Nanobody design against a histidine phosphatase family protein from Pseudomonadota

Target sequence: MKRLTLVRHAKSDWSLPGQADWDRPLNRRGQRDAPEMARRLRSRRLKPDAMLSSPAVRALTTATVMARELKLPAARLRQDERLYLASAEDMLAVIRELGGDARHLMLFGHNPGITDFANRLSAGEHIDNLPTCGVFTAAFDVDRWAEIDWGGGIEPEFDYPKNHT

Starting nanobody, numbered sequentially along the chain: QVQLVESGGGLVQPGGSLRLSCVDSRSSFEYDLMNWYRQAPGKERELVAALTRTGFRRYADSVKGRFTISRDNAKNTVYLQMRDLKPEDTAVYYCNLFNLLTQRRSPWGQGTQVTVSS

Backbone model:
């Protein structure tokens, strides 16, 4: 059994003219939401043991903050350039290649690809949009990450910062 | 306070090489990105390369394949190896820390001038 958690990066800032998209940092809301969503995962007794992130500063920051809250060693957080503004197909390929020995893998990425990816993995619930710092979790009845496939996600769960009103 | 000092700039011909150095006197950089930026006259400062503590490297498209960022932990020094230099690489080069947890940037130093001219 493998467990996958998808996270859309927390809300970012683009306050500087000429700033590259890759270099945009989290804004104050994003800095608040990232640790909060990690604490919710922890309260559900979810224990991620590896992270893959887009190298964009906003995604890497989200992953770094959440790794700290979840007590994941820095060495278990990796980046891959293919995750930058990736399609669903790119994300599946990266997970199949780099999932390794992880039992619970987290992936940090961007819309629209990450919403598309969540929906295509799940046979169940449809998500209109994964908001910033939104968290989608599903289990896969497979032995290796190379075996995960579309529609294989069971027991999908979805959470996001404003989901407690 | 972080004190980052850039060196190694100079005048080179097109196709030449330079190695920039950034000495970092701090002993702890947990959650820091080590960055090289450049600024040409009349232009905005732009990111050239970044390095995480875990060794991940990222480059601007304009320099990918020509520039290499690295770190020597024993010397607390970050390097930017520049090869196949072009006139458009002419700029003042700065190193800078960005803390991923606080979202704060180290103060900008004086930088080091790189001039590529035939």
């Amino acid at each position: 059994m493998k467990r996958l958690t998808l996270v859309r990066h927390a809300k970012s800032d683009w306050s500087l003219p000429g700033q590259a998209d890759w270099d945009r940092p989290l804004n104050r809301r994003g800095q608040r939401d990232a640790p909060e969503m990690a604490r919710r995962l922890r309260s559900r007794r979810l224990k991620p043991d590896a992270m893959l992130s887009s190298p964009a500063v906003r995604a890497l920051t989200t992953a770094t903050v959440m790794a700290r809250e979840l007590k994941l060693p820095a060495a278990r957080l990796r980046q891959d350039e293919r995750l930058y503004l990736a399609s669903a197909e790119d994300m599946l390929a990266v997970i199949r290649e780099l999932g390794g020995d992880a039992r619970h893998l987290m992936l940090f990425g961007h819309n629209p690809g990450i919403t598309d990816f969540a929906n295509r993995l799940s046979a169940g619930e449809h998500i209109d949009n994964l908001p910033t710092c939104g968290v989608f979790t599903a289990a896969f009845d497979v032995d290796r990450w190379a075996e995960i496939d579309w529609g294989g996600g069971i027991e999908p769960e979805f959470d996001y910062p404003k989901n407690h009103t | 306070q972080v004190q980052l000092v850039e060196s190694g700039g100079g005048l080179v011909q097109p196709g030449g090489s330079l190695r920039l150095s950034c000495v970092d006197s701090r002993s702890s950089f947990e959650y820091d990105l080590m960055n090289w930026y450049r600024q040409a006259p009349g232009k905005e400062r732009e990111l050239v390369a970044a390095l995480t503590r875990t060794g991940f490297r990222r480059y601007a498209d304009s320099v990918k394949g020509r520039f290499t960022i690295s770190r020597d932990n024993a010397k607390n020094t970050v390097y930017l190896q520049m090869r196949d230099l072009k006139p458009e690489d002419t700029a003042v080069y700065y190193c800078n820390l960005f803390n991923l947890l606080t979202q704060r940037r180290s103060p900008w130093g004086q930088g080091t001038q790189v001039t590529v001219s035939s």

All structures and binding outcomes here are computed predictions, not measurements.

1. The Y31P/A50S/T102P variant is predicted to bind far less tightly than its parent, the starting design. In the parent, Y31 of CDR1 packs against target T64, A50 of CDR2 meets target W22, and T102 of CDR3 grazes target Q31. The variant has no reliable pose. Two prolines could distort the loops, but their effect cannot be separated from the serine's.

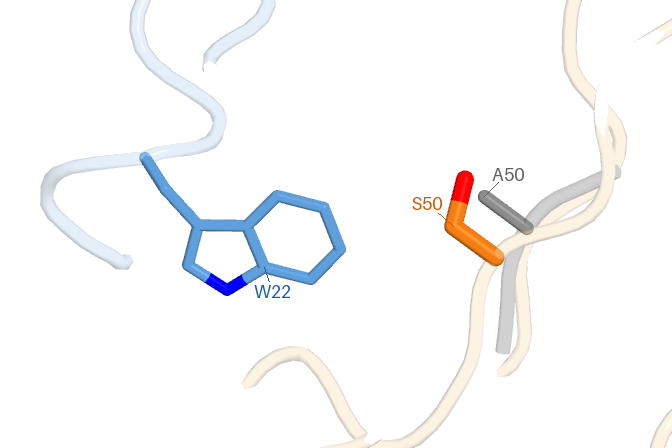
A50S beside target W22, with the old side chain gray, the new one orange and target residues blue. Dashes in these pictures mark polar contacts in a single prediction; only those that persist from model to model count as bonds in the text.

2. The T54N variant is predicted to bind about as tightly as the parent, which stays. In CDR2, threonine brushes target Q79, while asparagine brushes target A74 and L77, and binder A50 loses its packing on target W22. One marginal contact seems to be as good as another.

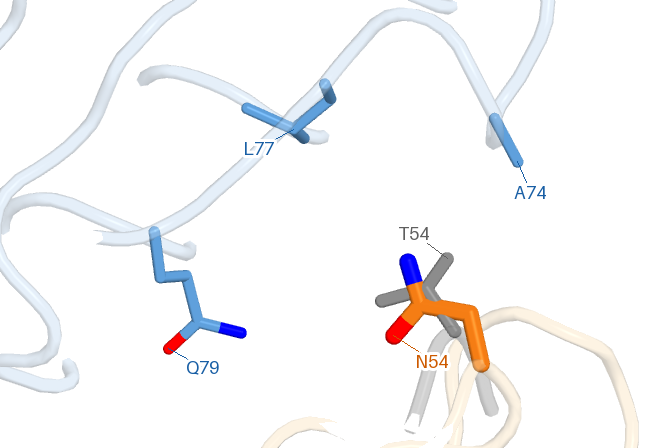
T54N with target A74, L77 and Q79.

3. For T54I/F98M, the computed call is strongly unfavorable. The parent's T54 is peripheral, but F98 in CDR3 rests on target P25 and V57, a nonpolar patch suited to a flat ring. The variant cannot be placed with confidence. Flexible methionine may replace that ring poorly, though isoleucine could contribute too.

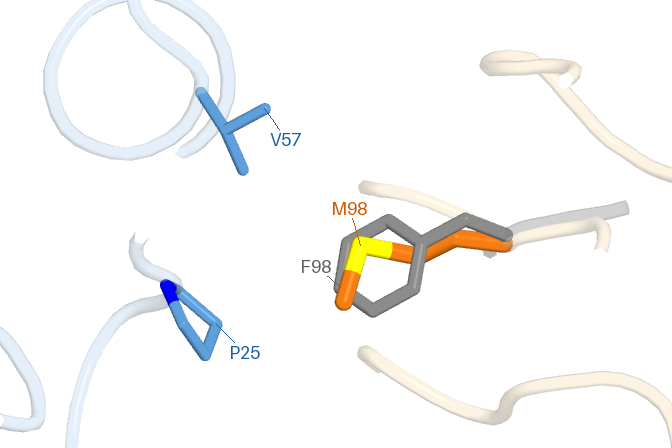
F98M with target P25 and V57.

4. Grafting T54R/R58K/L100D onto the parent greatly loosens its predicted grip. Besides T54's light touch, the parent has R58 of CDR2 lying against target W22, and L100 of CDR3 against target L60 and T61. No dependable pose emerges. Burying a carboxylate in the leucine's place should be costly, although this round does not isolate it.

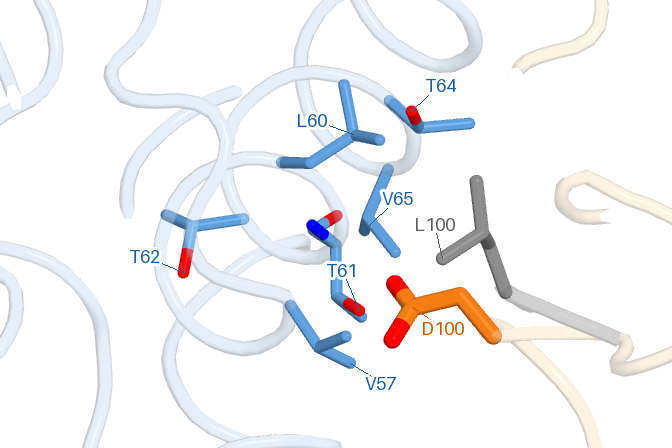
L100D, laid onto the parent's pose, with target V57, L60, T61, T62, T64 and V65.

5. Benchmarked against the parent, T54G ranks about equally for predicted binding and is not kept. Glycine gives up the faint contact with target Q79, and binder A50 again leaves target W22. Neither contact appears to matter much in this parent.

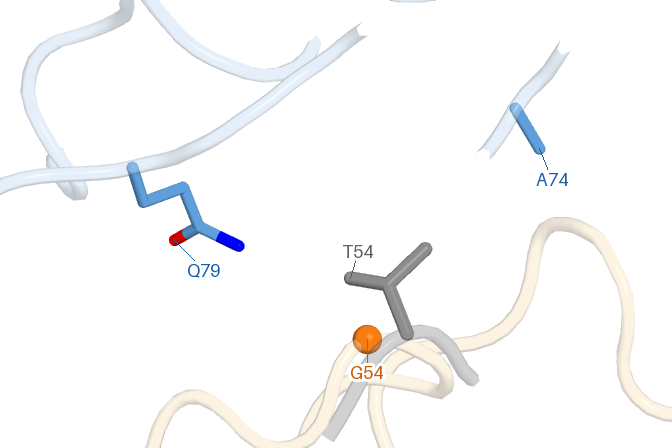
T54G with target A74 and Q79.

6. F56Y/R58Y/L101N seems to diminish predicted affinity sharply. The parent's F56 in CDR2 covers target P55, Q79 and E81, R58 meets target W22, and L101 in CDR3 sits against target V65 and R68. The variant's placement is uncertain. Asparagine would poorly replace leucine's nonpolar packing, and the tyrosines may not fit either.

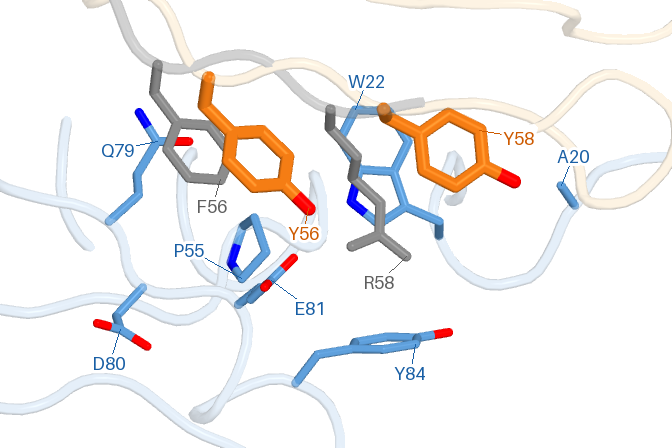
F56Y and R58Y with target A20, W22, P55, Q79, D80, E81 and Y84.

7. The R53Y/Q103G variant is predicted to bind more tightly than the parent, and replaces it. R53 in CDR2 had no stable contact, whereas tyrosine hydrogen-bonds to target T64 and packs against it and A74. Nearby, binder T52 gains packing on target L60, and binder T54 packs on target L77 and hydrogen-bonds to Q79. There are losses too. Q103 in CDR3 packed on target L26, Q31 and T61, hydrogen-bonding to T61 and the L26 backbone, while glycine only skims Q31. Binder E44 also leaves target P17. A better seated CDR2 plausibly outweighs this, but neither swap is tested alone.

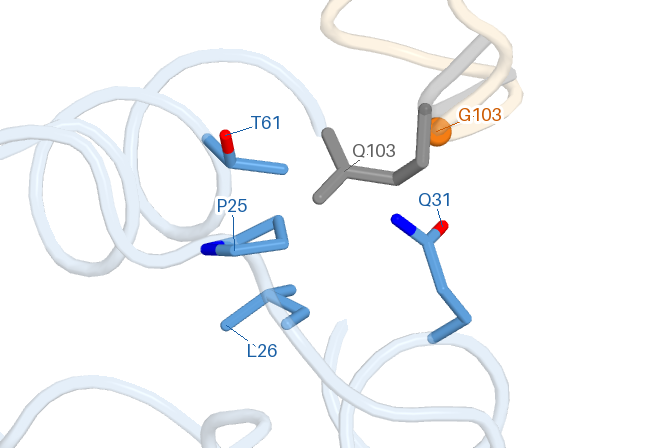
Q103G with target P25, L26, Q31 and T61.

8. The T54F/F98N/L101Y variant is predicted to bind far less tightly than the new parent, and has no trustworthy pose. The swaps remove T54's hydrogen bond to target Q79, F98's ring over target P25 and V57, and L101's fit against target T64, V65 and R68. Asparagine is a poor match for a nonpolar patch, and either added ring could crowd the interface.

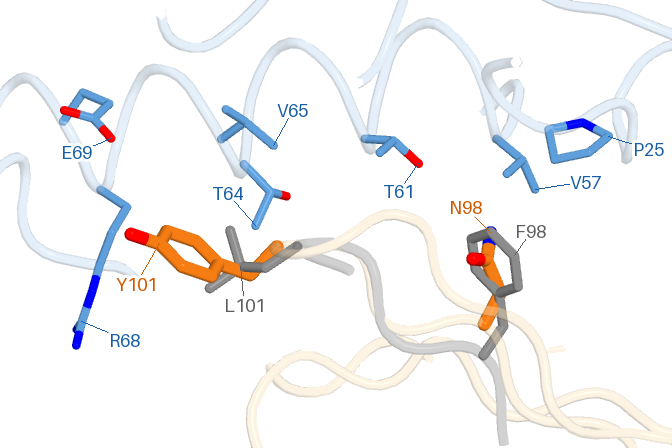
L101Y and F98N with target P25, V57, T61, T64, V65, R68 and E69.

9. For Y31D/L100F/L101Q, the predicted effect is strongly unfavorable. All three parent residues converge on target T64, with L100 also meeting L60 and T61, and L101 meeting V65 and R68 along the same helix. The model finds no convincing pose. More polar groups and a bulkier ring probably disrupt this shared packing.

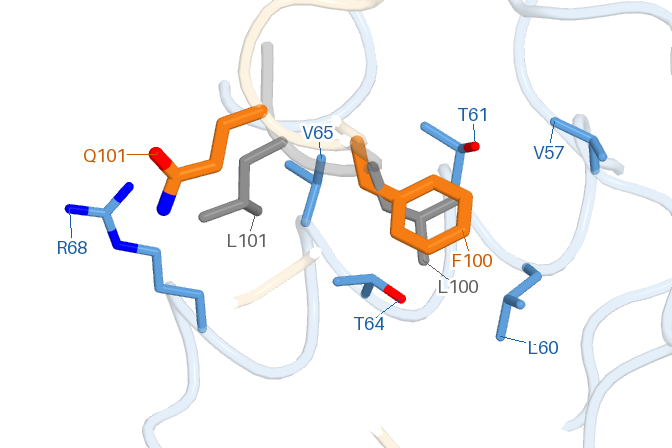
L100F and L101Q, laid onto the parent's pose, with target V57, L60, T61, T64, V65 and R68.

10. Grafting T52S onto the parent improves its predicted grip, and the swap is carried forward. This CDR2 serine keeps threonine's hydrogen bond to target Q79 but drops its packing on L60. Binder E44 regains target P17, and binder R58 picks up target P55. Since only a methyl group is removed, I infer that the smaller residue lets the nanobody settle more comfortably.

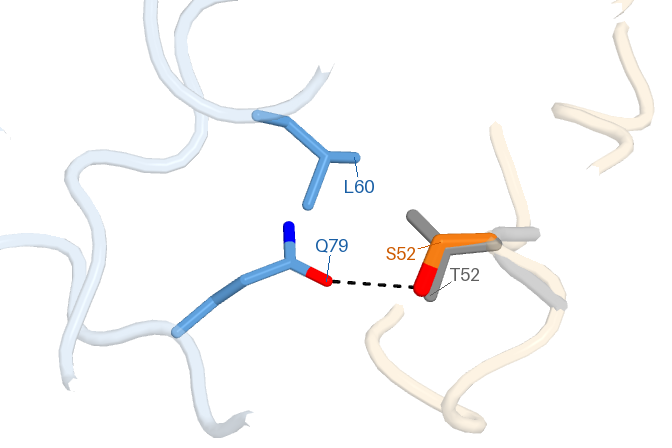
T52S with target L60 and Q79.

11. Benchmarked against the parent, T54N/R57T/S106A ranks higher for predicted binding and becomes the parent. T54 packed on target L77 and hydrogen-bonded to Q79. Asparagine instead hydrogen-bonds to the backbone of target A74 and L77 and packs on A74. Binder positions 57 in CDR2 and 106 in CDR3 make no lasting contact before or after. Binder E44 loses target P17, and binder F56 loses target P55 and E81. The backbone bonds are an attractive explanation, but T54N was neutral in round 2, so it may need the remodelled CDR2, or the other swaps may help indirectly.

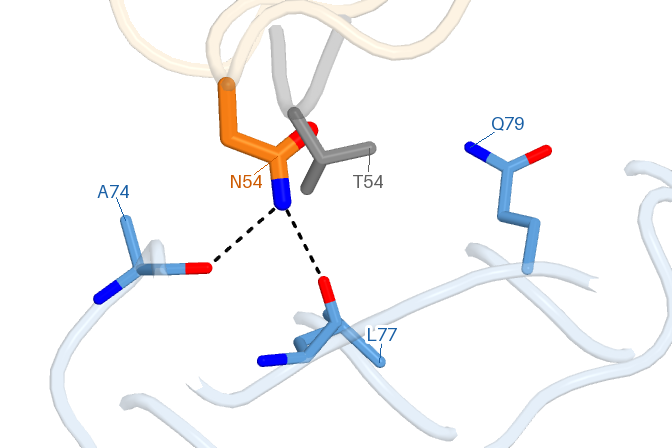
T54N with target A74, L77 and Q79.

12. Y31G/S52K is expected to diminish affinity greatly, and yields no credible pose. Glycine removes the ring packed against target T64. Lysine puts a long, charged chain where S52 now just touches target Q79, at a position that already preferred serine to threonine. Either could be responsible.

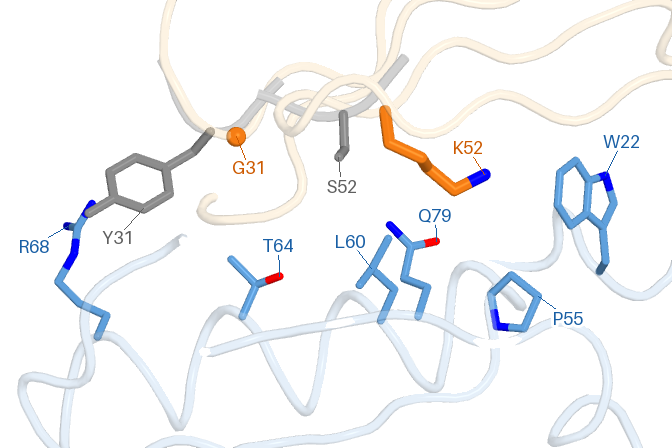
S52K and Y31G with target W22, P55, L60, T64, R68 and Q79.

13. The F56L/L101F/T102L variant is expected to bind far less tightly than the parent. Yet each new side chain keeps its predecessor's partners: L56 packs on target Q79, F101 packs on target V65 and R68, and L102 grazes target Q31. The contacts do not explain the drop.

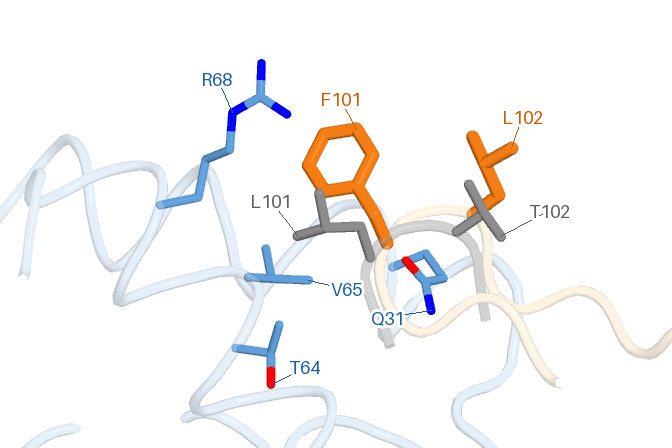
L101F and T102L with target Q31, T64, V65 and R68.

14. The Y31G/F98T variant is computed to bind much less tightly than the parent. It strips away two rings, one on target T64 and one on target P25 and V57, and the pose becomes unreliable. Glycine and threonine are probably too small to fill those spaces.

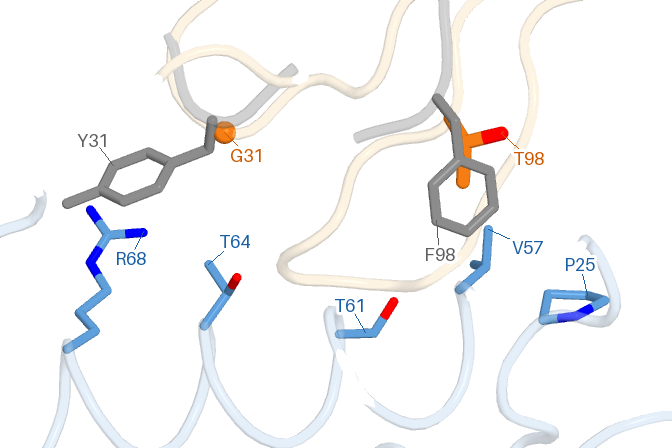
F98T and Y31G with target P25, V57, T61, T64 and R68.

15. For Y31N/L33I, both in CDR1, the computed call is strongly unfavorable. N31 still packs on target T64, and I33 brushes target L60 as well as the V57 that leucine touched. However, binder Y53 loses its packing on target T64, and binder N54 loses its packing and backbone hydrogen bond at target A74. New contacts from binder L47, A50 and F56 to target D23, W22 and P55, respectively, apparently fail to compensate. CDR1 may help hold CDR2 in place.

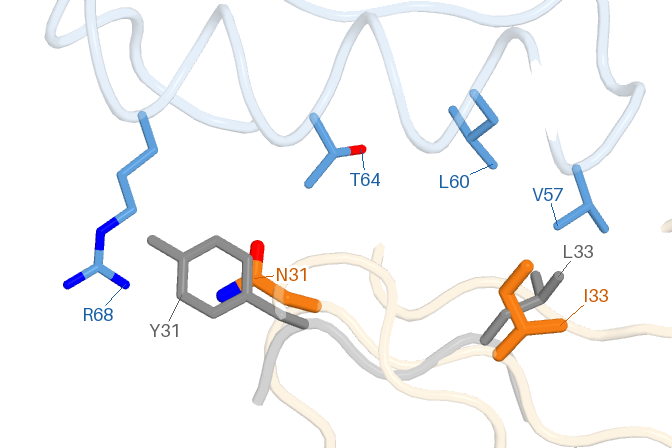
Y31N and L33I with target V57, L60, T64 and R68.

16. Grafting L100F/L101V/T102S onto the parent greatly loosens its predicted grip. F100 keeps leucine's packing on target L60 and T64, adds T61, and hydrogen-bonds through its backbone to target Q31, which S102, like threonine, only skims. The shorter V101 keeps target R68 but loses V65. Binder Y31 gains target R68, while binder Y37 loses packing on target D23 and binder N54 loses its bond to the target A74 backbone. A larger residue beside a smaller one may shift the whole fit.

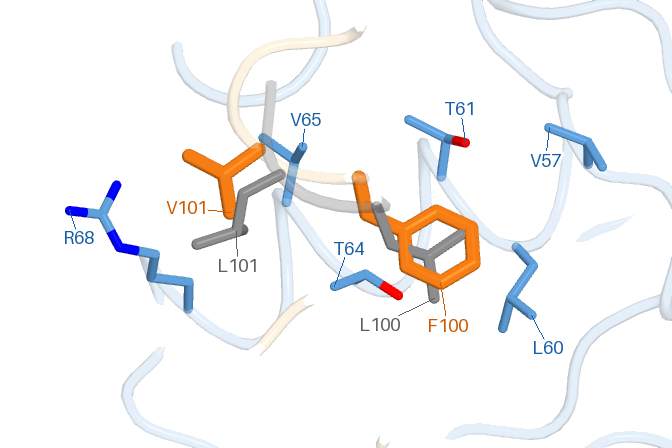
L100F and L101V with target V57, L60, T61, T64, V65 and R68.

The best design comes from round 11 and carries T52S/R53Y/T54N/R57T/Q103G/S106A. It has a confidently modelled interface and is predicted to bind far better than the start.

Final sequence: QVQLVESGGGLVQPGGSLRLSCVDSRSSFEYDLMNWYRQAPGKERELVAALSYNGFTRYADSVKGRFTISRDNAKNTVYLQMRDLKPEDTAVYYCNLFNLLTGRRAPWGQGTQVTVSS

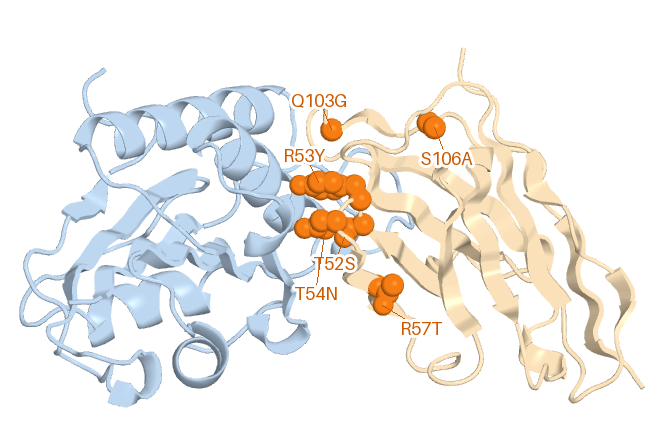
The final complex, with the target pale blue, the binder pale orange and side chains that differ from the start as orange spheres.

For this target, the predictions favor aromatic and leucine side chains along the helix running from V57 to R68. Binder F98 covers target P25 and V57, L100 meets L60 and T64, L101 meets V65 and R68, and Y31 and Y53 both pack on T64. Beside this, they favor a small serine at binder position 52 and, in that setting, an asparagine at 54 that reaches the target backbone at A74 and L77, with F56 resting on target Q79.

Around that core, binder L47 and R58 pack on target W22, R58 forms a salt bridge with target E81, and binder Y37 and R105 engage target D23 by a hydrogen bond and a salt bridge. These contacts are not tested individually.

The predictions argue against replacing binder Y31, F98, L100 or L101, whether with polar residues or differently shaped nonpolar ones. Every variant that does so fares far worse, although each carries several swaps, so the blame cannot be assigned to any one position.